# Pairing a strand and packing a helix against a bacterial esterase

An exposed β-strand beside a patch of nonpolar side chains poses two chemical problems at once. The backbone needs precisely aligned hydrogen-bond partners, while the side chains need a complementary surface to shield them from water. A 63-residue minibinder faced such a site on a predicted esterase from Enterobacterales.

Target sequence, possibly one domain of the protein: MIIYLHGFDSNSPGNHEKVLQLQFIDPDVRLISYSTLHPKHDMQHLLKEVDKMLQLNADERPLICGVGLGGFWAERIGFLCDIRQVVFNPNLFPDENMEGKIDRPEEYMDIATKVRE

Starting binder: MEEDVEKLREELKGYPLELELDERGNLRVNIGPVETEEAGRRVFSLAFIAAVKMLKAANEADQ

Predicted complex (target, then binder):
């Protein structure tokens, strides 16, 4: 099982292409949709979805991956859920570079501190 | 795992990217800078498949 987390461009056709590429490696690819706009809600949503997937697939060795903002979340969720991660150009400063793009970028601050540790 | 990452570095030698492996076996791939969007898409596509394939195989080889 490979879990894929999309970036800030959640409606991009590129996310479909990445899922198709991953399916050559493992046919069981799980794309988790999340808002990218509400960090505290997004964290709760991602934890809940991943926990359900792990409960249903207890004998698997899952991998979590993502690009950009999806890479940020893949690192945070992978750490909390003990899933091995591979991330591409992760956004390590979403508290800074999401300013002006979302209403409450300050909600990233504590989360981003943990990811950068 | 470091041997696997070193093989991946050699496979990707000459491309504008860096690989960072932590002590728990987690991998960051930092791609760029590149001159064109087209070049970036090619490098990304190749690195994406190669890195995920390597780490999935390594993850399955662990107990």

All structures and changes in binding were computed, and none was confirmed by measurement. Each design was made from, and compared with, the best one so far, called the reference.

## The interface helix and a nearby loop

Carrying V52→F and A61→G, the first design was probably a far weaker binder than the starting reference. On the binder's second helix, V52 had rested against target L22, I25 and F88. The phenyl ring also reached target I2, L63, C65 and V86, but binder F48, I49 and L55 each lost a contact, suggesting that it wedged the helix out of place. Position 61 had no lasting target contact, although glycine can destabilize a helix, so neither edit could be blamed alone.

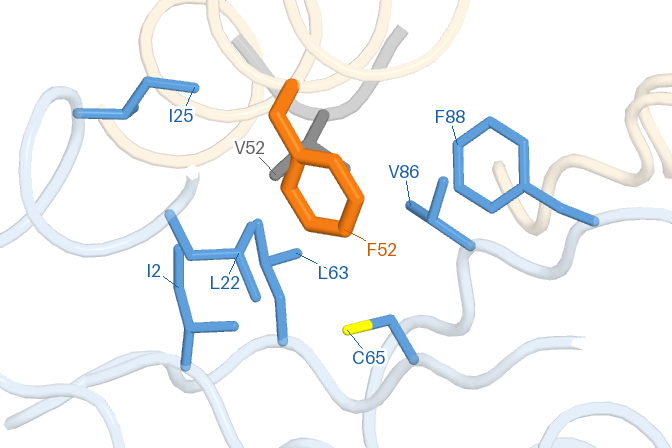
V52→F among target L22, I25, L63, V86 and F88, with the old side chain gray, the new one orange and target residues blue. Each close-up shows one of several predicted models, with close polar atoms joined by dashes; the text goes by what most predictions agree on, which may be fewer bonds.

K53→R, compared with the reference, was predicted to preserve affinity. Either residue at this helix position lay against target I25, presumably through the hydrocarbon stem that lysine and arginine share. Like every tie, this design was set aside.

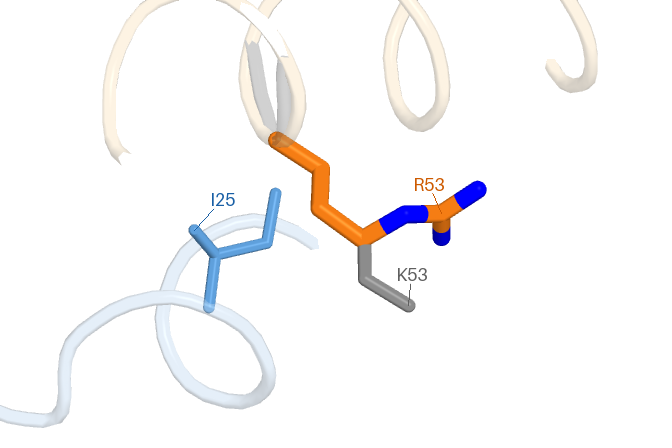
K53→R beside target I25.

With R24→K, the binder was expected to grip the target about as well. The loop arginine had formed a salt bridge with target D82, whereas lysine only grazed target F79 and R84. The bridge apparently added little, as is common where water competes for both charges.

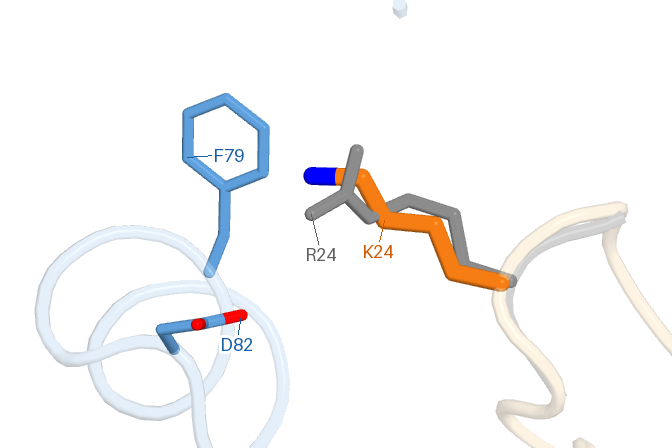
R24→K near target F79 and D82.

## The aromatic face of the helix

Carrying F48→Y, the binder was probably no different in strength from the reference. The ring stayed against target K18, Q21, L22 and F88, left Y4, and gained a hydrogen bond to the K18 backbone. Nearby, binder I49 and V52 gained packing while S45 lost its hydrogen bond to target Q21, so gains and losses may have cancelled.

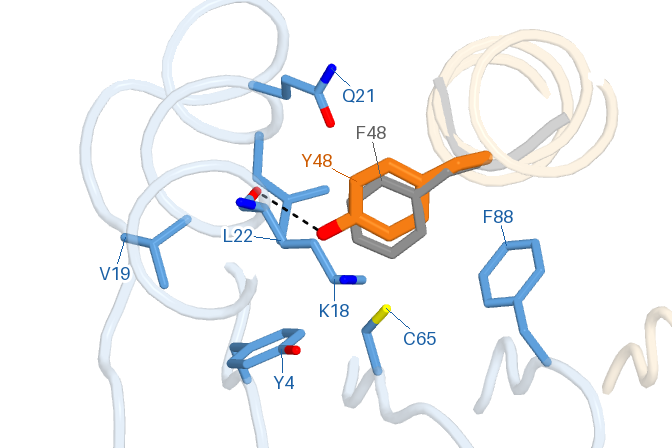
F48→Y among target Y4, K18, Q21, L22 and F88.

F48→Q was also predicted to preserve affinity. Glutamine still touched target L22 and F88, and it hydrogen-bonded to Q21 and the K18 backbone, although binder A51 and V52 lost touch with F88. A polar residue could apparently stand in for the ring when it found partners.

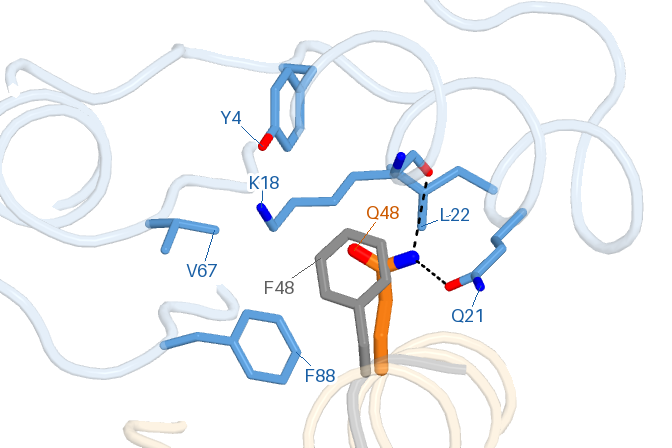
F48→Q among target K18, Q21, L22 and F88.

With E2→K and F44→Y, the modelled grip stayed about the same. Position 2, on the binder's first helix, made no persistent target contact in either form. On the second helix, F44 had touched target K18, V67 and F88, and tyrosine kept only V67, suggesting that the other contacts were dispensable.

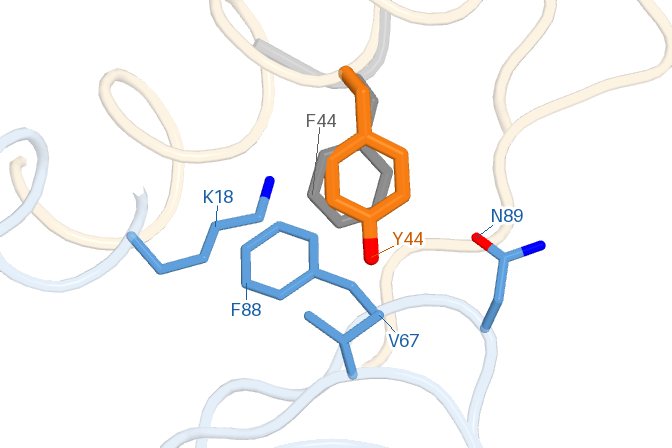
F44→Y near target K18, V67, F88 and N89.

## The paired strand and the helix alongside

Carrying V29→F, the design was probably a far weaker binder than the reference. This position on the binder's second strand kept its backbone hydrogen bonds to target V87 and N89, and the side chain now reached V86 as well as F88. However, binder M1, R28 and F48 lost their packing against target R84, E75 and Q21, respectively. The ring likely needed more room than the site offered and shifted the surrounding interface.

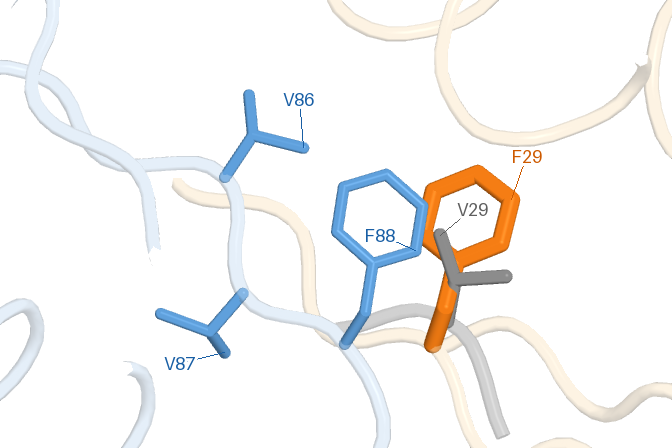
V29→F against target V86, V87 and F88.

N30→V with L55→K was predicted to reduce affinity sharply. On the strand, valine settled against target V87 and P90, where asparagine had only brushed N89 and P90. On the helix, L55 had covered target L63, R84 and V86, and lysine abandoned them for a salt bridge with D26. Binder M1 lost its packing on target R84, and G25 and N59 lost their hydrogen bonds to it. A charge replacing nonpolar packing was a plausible cause, though the edits were not separated.

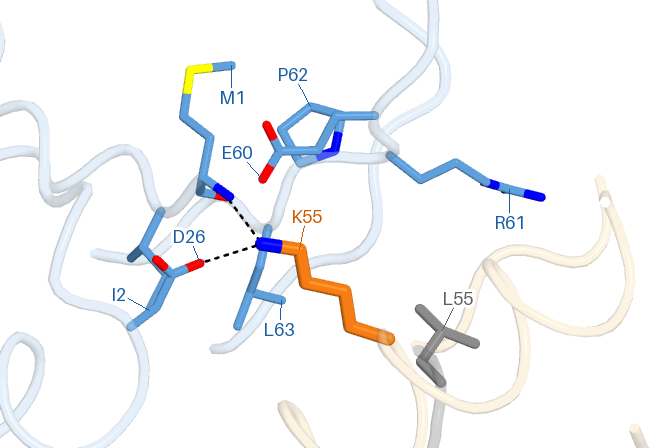
L55→K near target D26, R61, P62 and L63, with the old binder laid onto the new pose.

With L27→F and N30→S, both on the strand, the binder was expected to grip far worse. Position 27 kept its backbone pairing with target Q85 and V87 and its packing on V86, while position 30 still only skimmed the target. Binder I31 and F48 gained contacts, but M1 and G25 lost theirs with target R84, and R28 no longer lay against target E75. Crowding by the ring was a reasonable, unproven explanation.

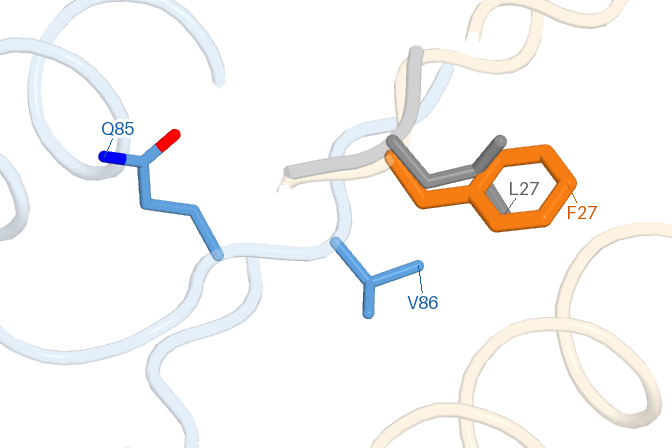
L27→F beside target Q85 and V86.

Carrying N30→S and F48→I, the binder probably matched the reference in strength. Serine again made only glancing contact. Isoleucine retained target K18, L22 and F88 while giving up Y4 and Q21, another sign that position 48 did not need a ring. The tolerance of serine here also pointed toward L27→F as the trouble in the previous design.

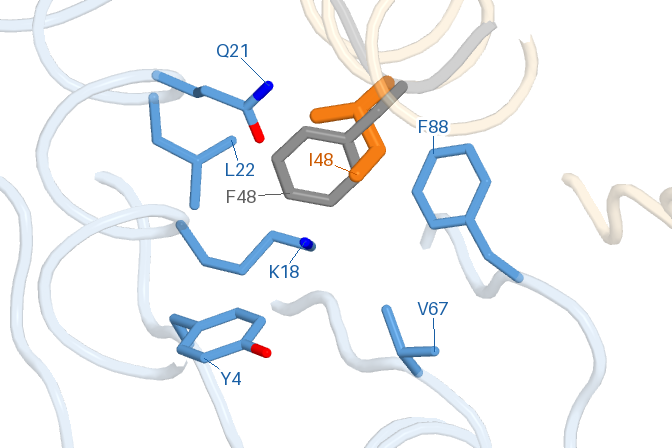
F48→I among target Y4, K18, Q21, L22 and F88.

V29→I was predicted to leave affinity about unchanged. Backbone pairing with target V87 and N89 persisted, as did contact with F88, and nothing was lost elsewhere. Isoleucine adds one carbon while keeping valine's β-branching, which suits a strand.

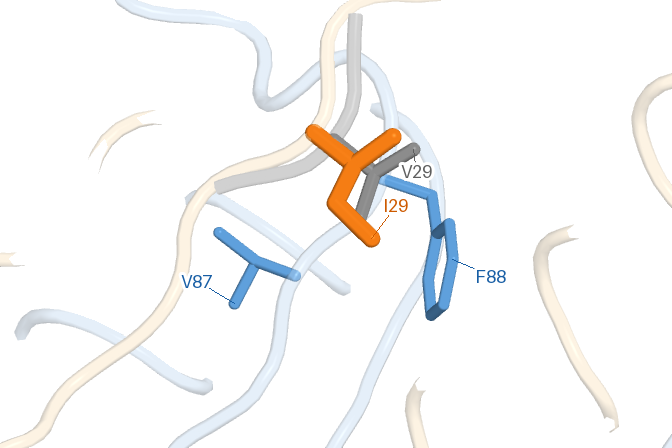
V29→I beside target V87 and F88.

With V29→L, the computed grip was worse. Leucine made the same local contacts as valine, but binder R28 lost its packing on target E75 and binder N59 its hydrogen bond to target R84. Since leucine and isoleucine are isomers, shape seemed to matter here as well as size: both unfavorable replacements lacked β-branching.

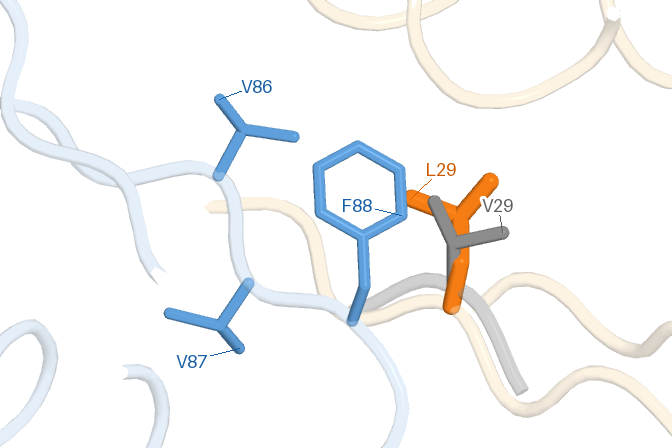
V29→L against target V86, V87 and F88.

## The later turns of the helix and the binder's loops

Carrying V52→T, the design was probably a stronger binder, and it became the new reference. Threonine kept valine's contacts with target L22 and I25 and touched V86 in place of F88, while binder F48 gained target C65. Unlike phenylalanine, threonine is close to valine in size, which may explain why it fitted. The contacts did not clearly explain the gain, since no new hydrogen bond appeared.

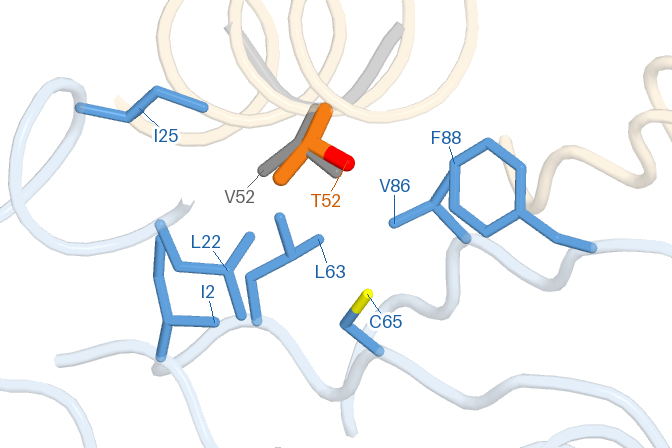
V52→T among target L22, I25, C65, V86 and F88.

K53→R, now made alongside T52, was again predicted to preserve affinity. Arginine leaned on target I25 just as lysine had, and the reference kept its lysine.

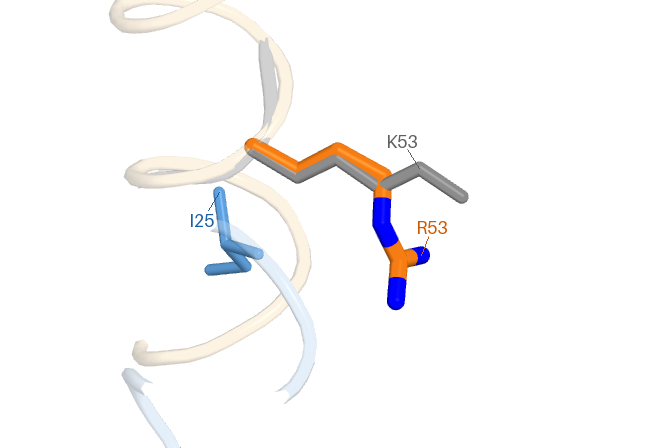
K53→R next to target I25.

With M1→W, the binder was expected to hold the target far less tightly. Both residues at the binder's N-terminus lay against target R84, and no other contact changed. Tryptophan is bulkier and stiffer than methionine, but the contacts left this large loss unexplained.

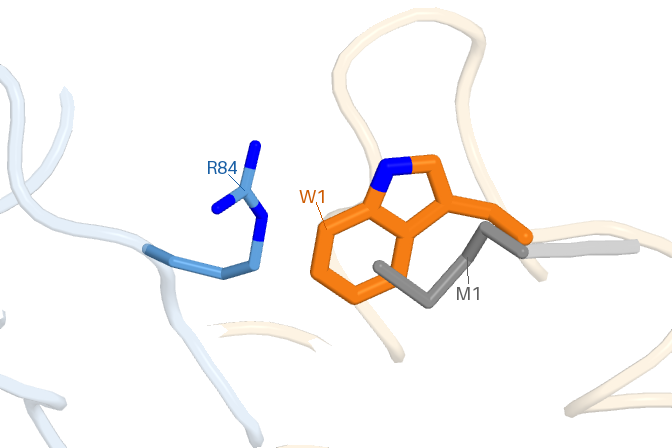
Binder M1→W beside target R84.

Carrying E23→G and L55→M, the design was probably a stronger binder than the reference, and both edits were carried forward. Methionine covered target L63, R84 and V86, as leucine had, while loop position 23 had no stable target contact before or after. Binder F48 gained target V67, although I49 left target Q21 and N59 lost its hydrogen bond to target R84. Flexible methionine may have fitted better, or glycine may have relaxed the loop, so the credit belonged to the pair.

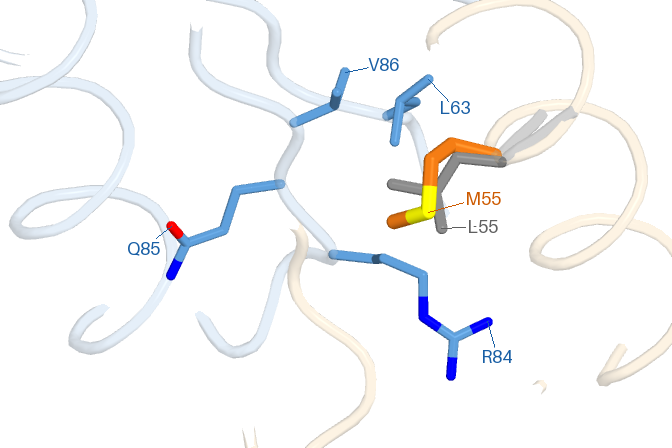
L55→M against target L63, R84, Q85 and V86.

A51→M with M55→V, compared with this new reference, was predicted to reduce affinity greatly. Both helix positions kept their target partners, F88 for 51 and L63, R84 and V86 for 55. Binder I49 gained packing, but M1 and G25 parted from target R84, and S45 lost its hydrogen bond to target Q21. Lengthening one side chain while shortening another a turn away may have tilted the helix, though neither edit was tested alone.

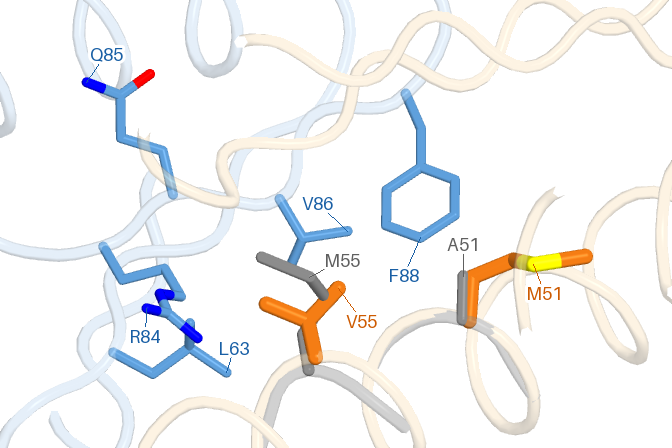
A51→M and M55→V near target L63, R84, V86 and F88.

## What this surface wants from a binder

The best design overall carried E23→G, V52→T and L55→M. It was predicted to bind far better than the start, and its interface was modelled with confidence.

Its sequence: MEEDVEKLREELKGYPLELELDGRGNLRVNIGPVETEEAGRRVFSLAFIAATKMMKAANEADQ

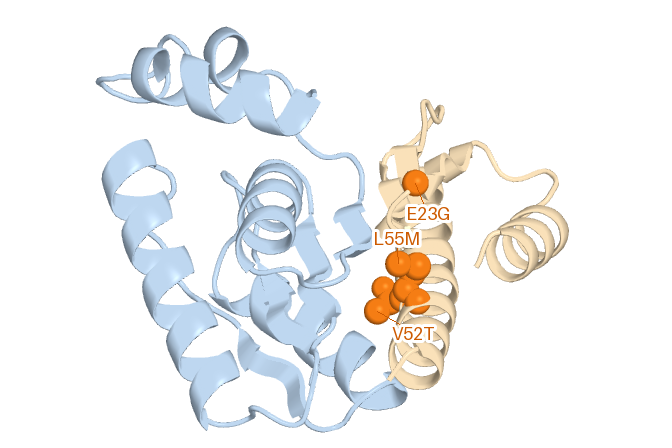
The whole final complex, with the target pale blue, the binder pale orange and side chains that differ from the start as orange spheres.

The predictions favored a binder whose strand backbone, through G25, L27, V29 and I31, hydrogen-bonded along target R84 to N89. Position 29 did best with β-branched valine or isoleucine, and leucine was the safer choice at 27.

On the helix, they favored compact threonine at 52 against target L22 and I25, and methionine at 55 over target L63, R84 and V86, in company with glycine at loop position 23. Alanine was the safer choice at 51, facing target F88. Binder position 48 accepted aromatic, aliphatic or amide side chains that still reached target L22 and F88, while binder 24 and 53 took either lysine or arginine.

The predictions argued against leucine or phenylalanine at 29 and tryptophan at 1. Less certainly, because the evidence came from paired edits, they disfavored added bulk at 27, 51 or 52 and a charged or short residue at 55. Every design that lost the contact of binder M1 or G25 with target R84 was predicted to bind far worse, so a side chain's new contacts had to be weighed against what it disturbed elsewhere.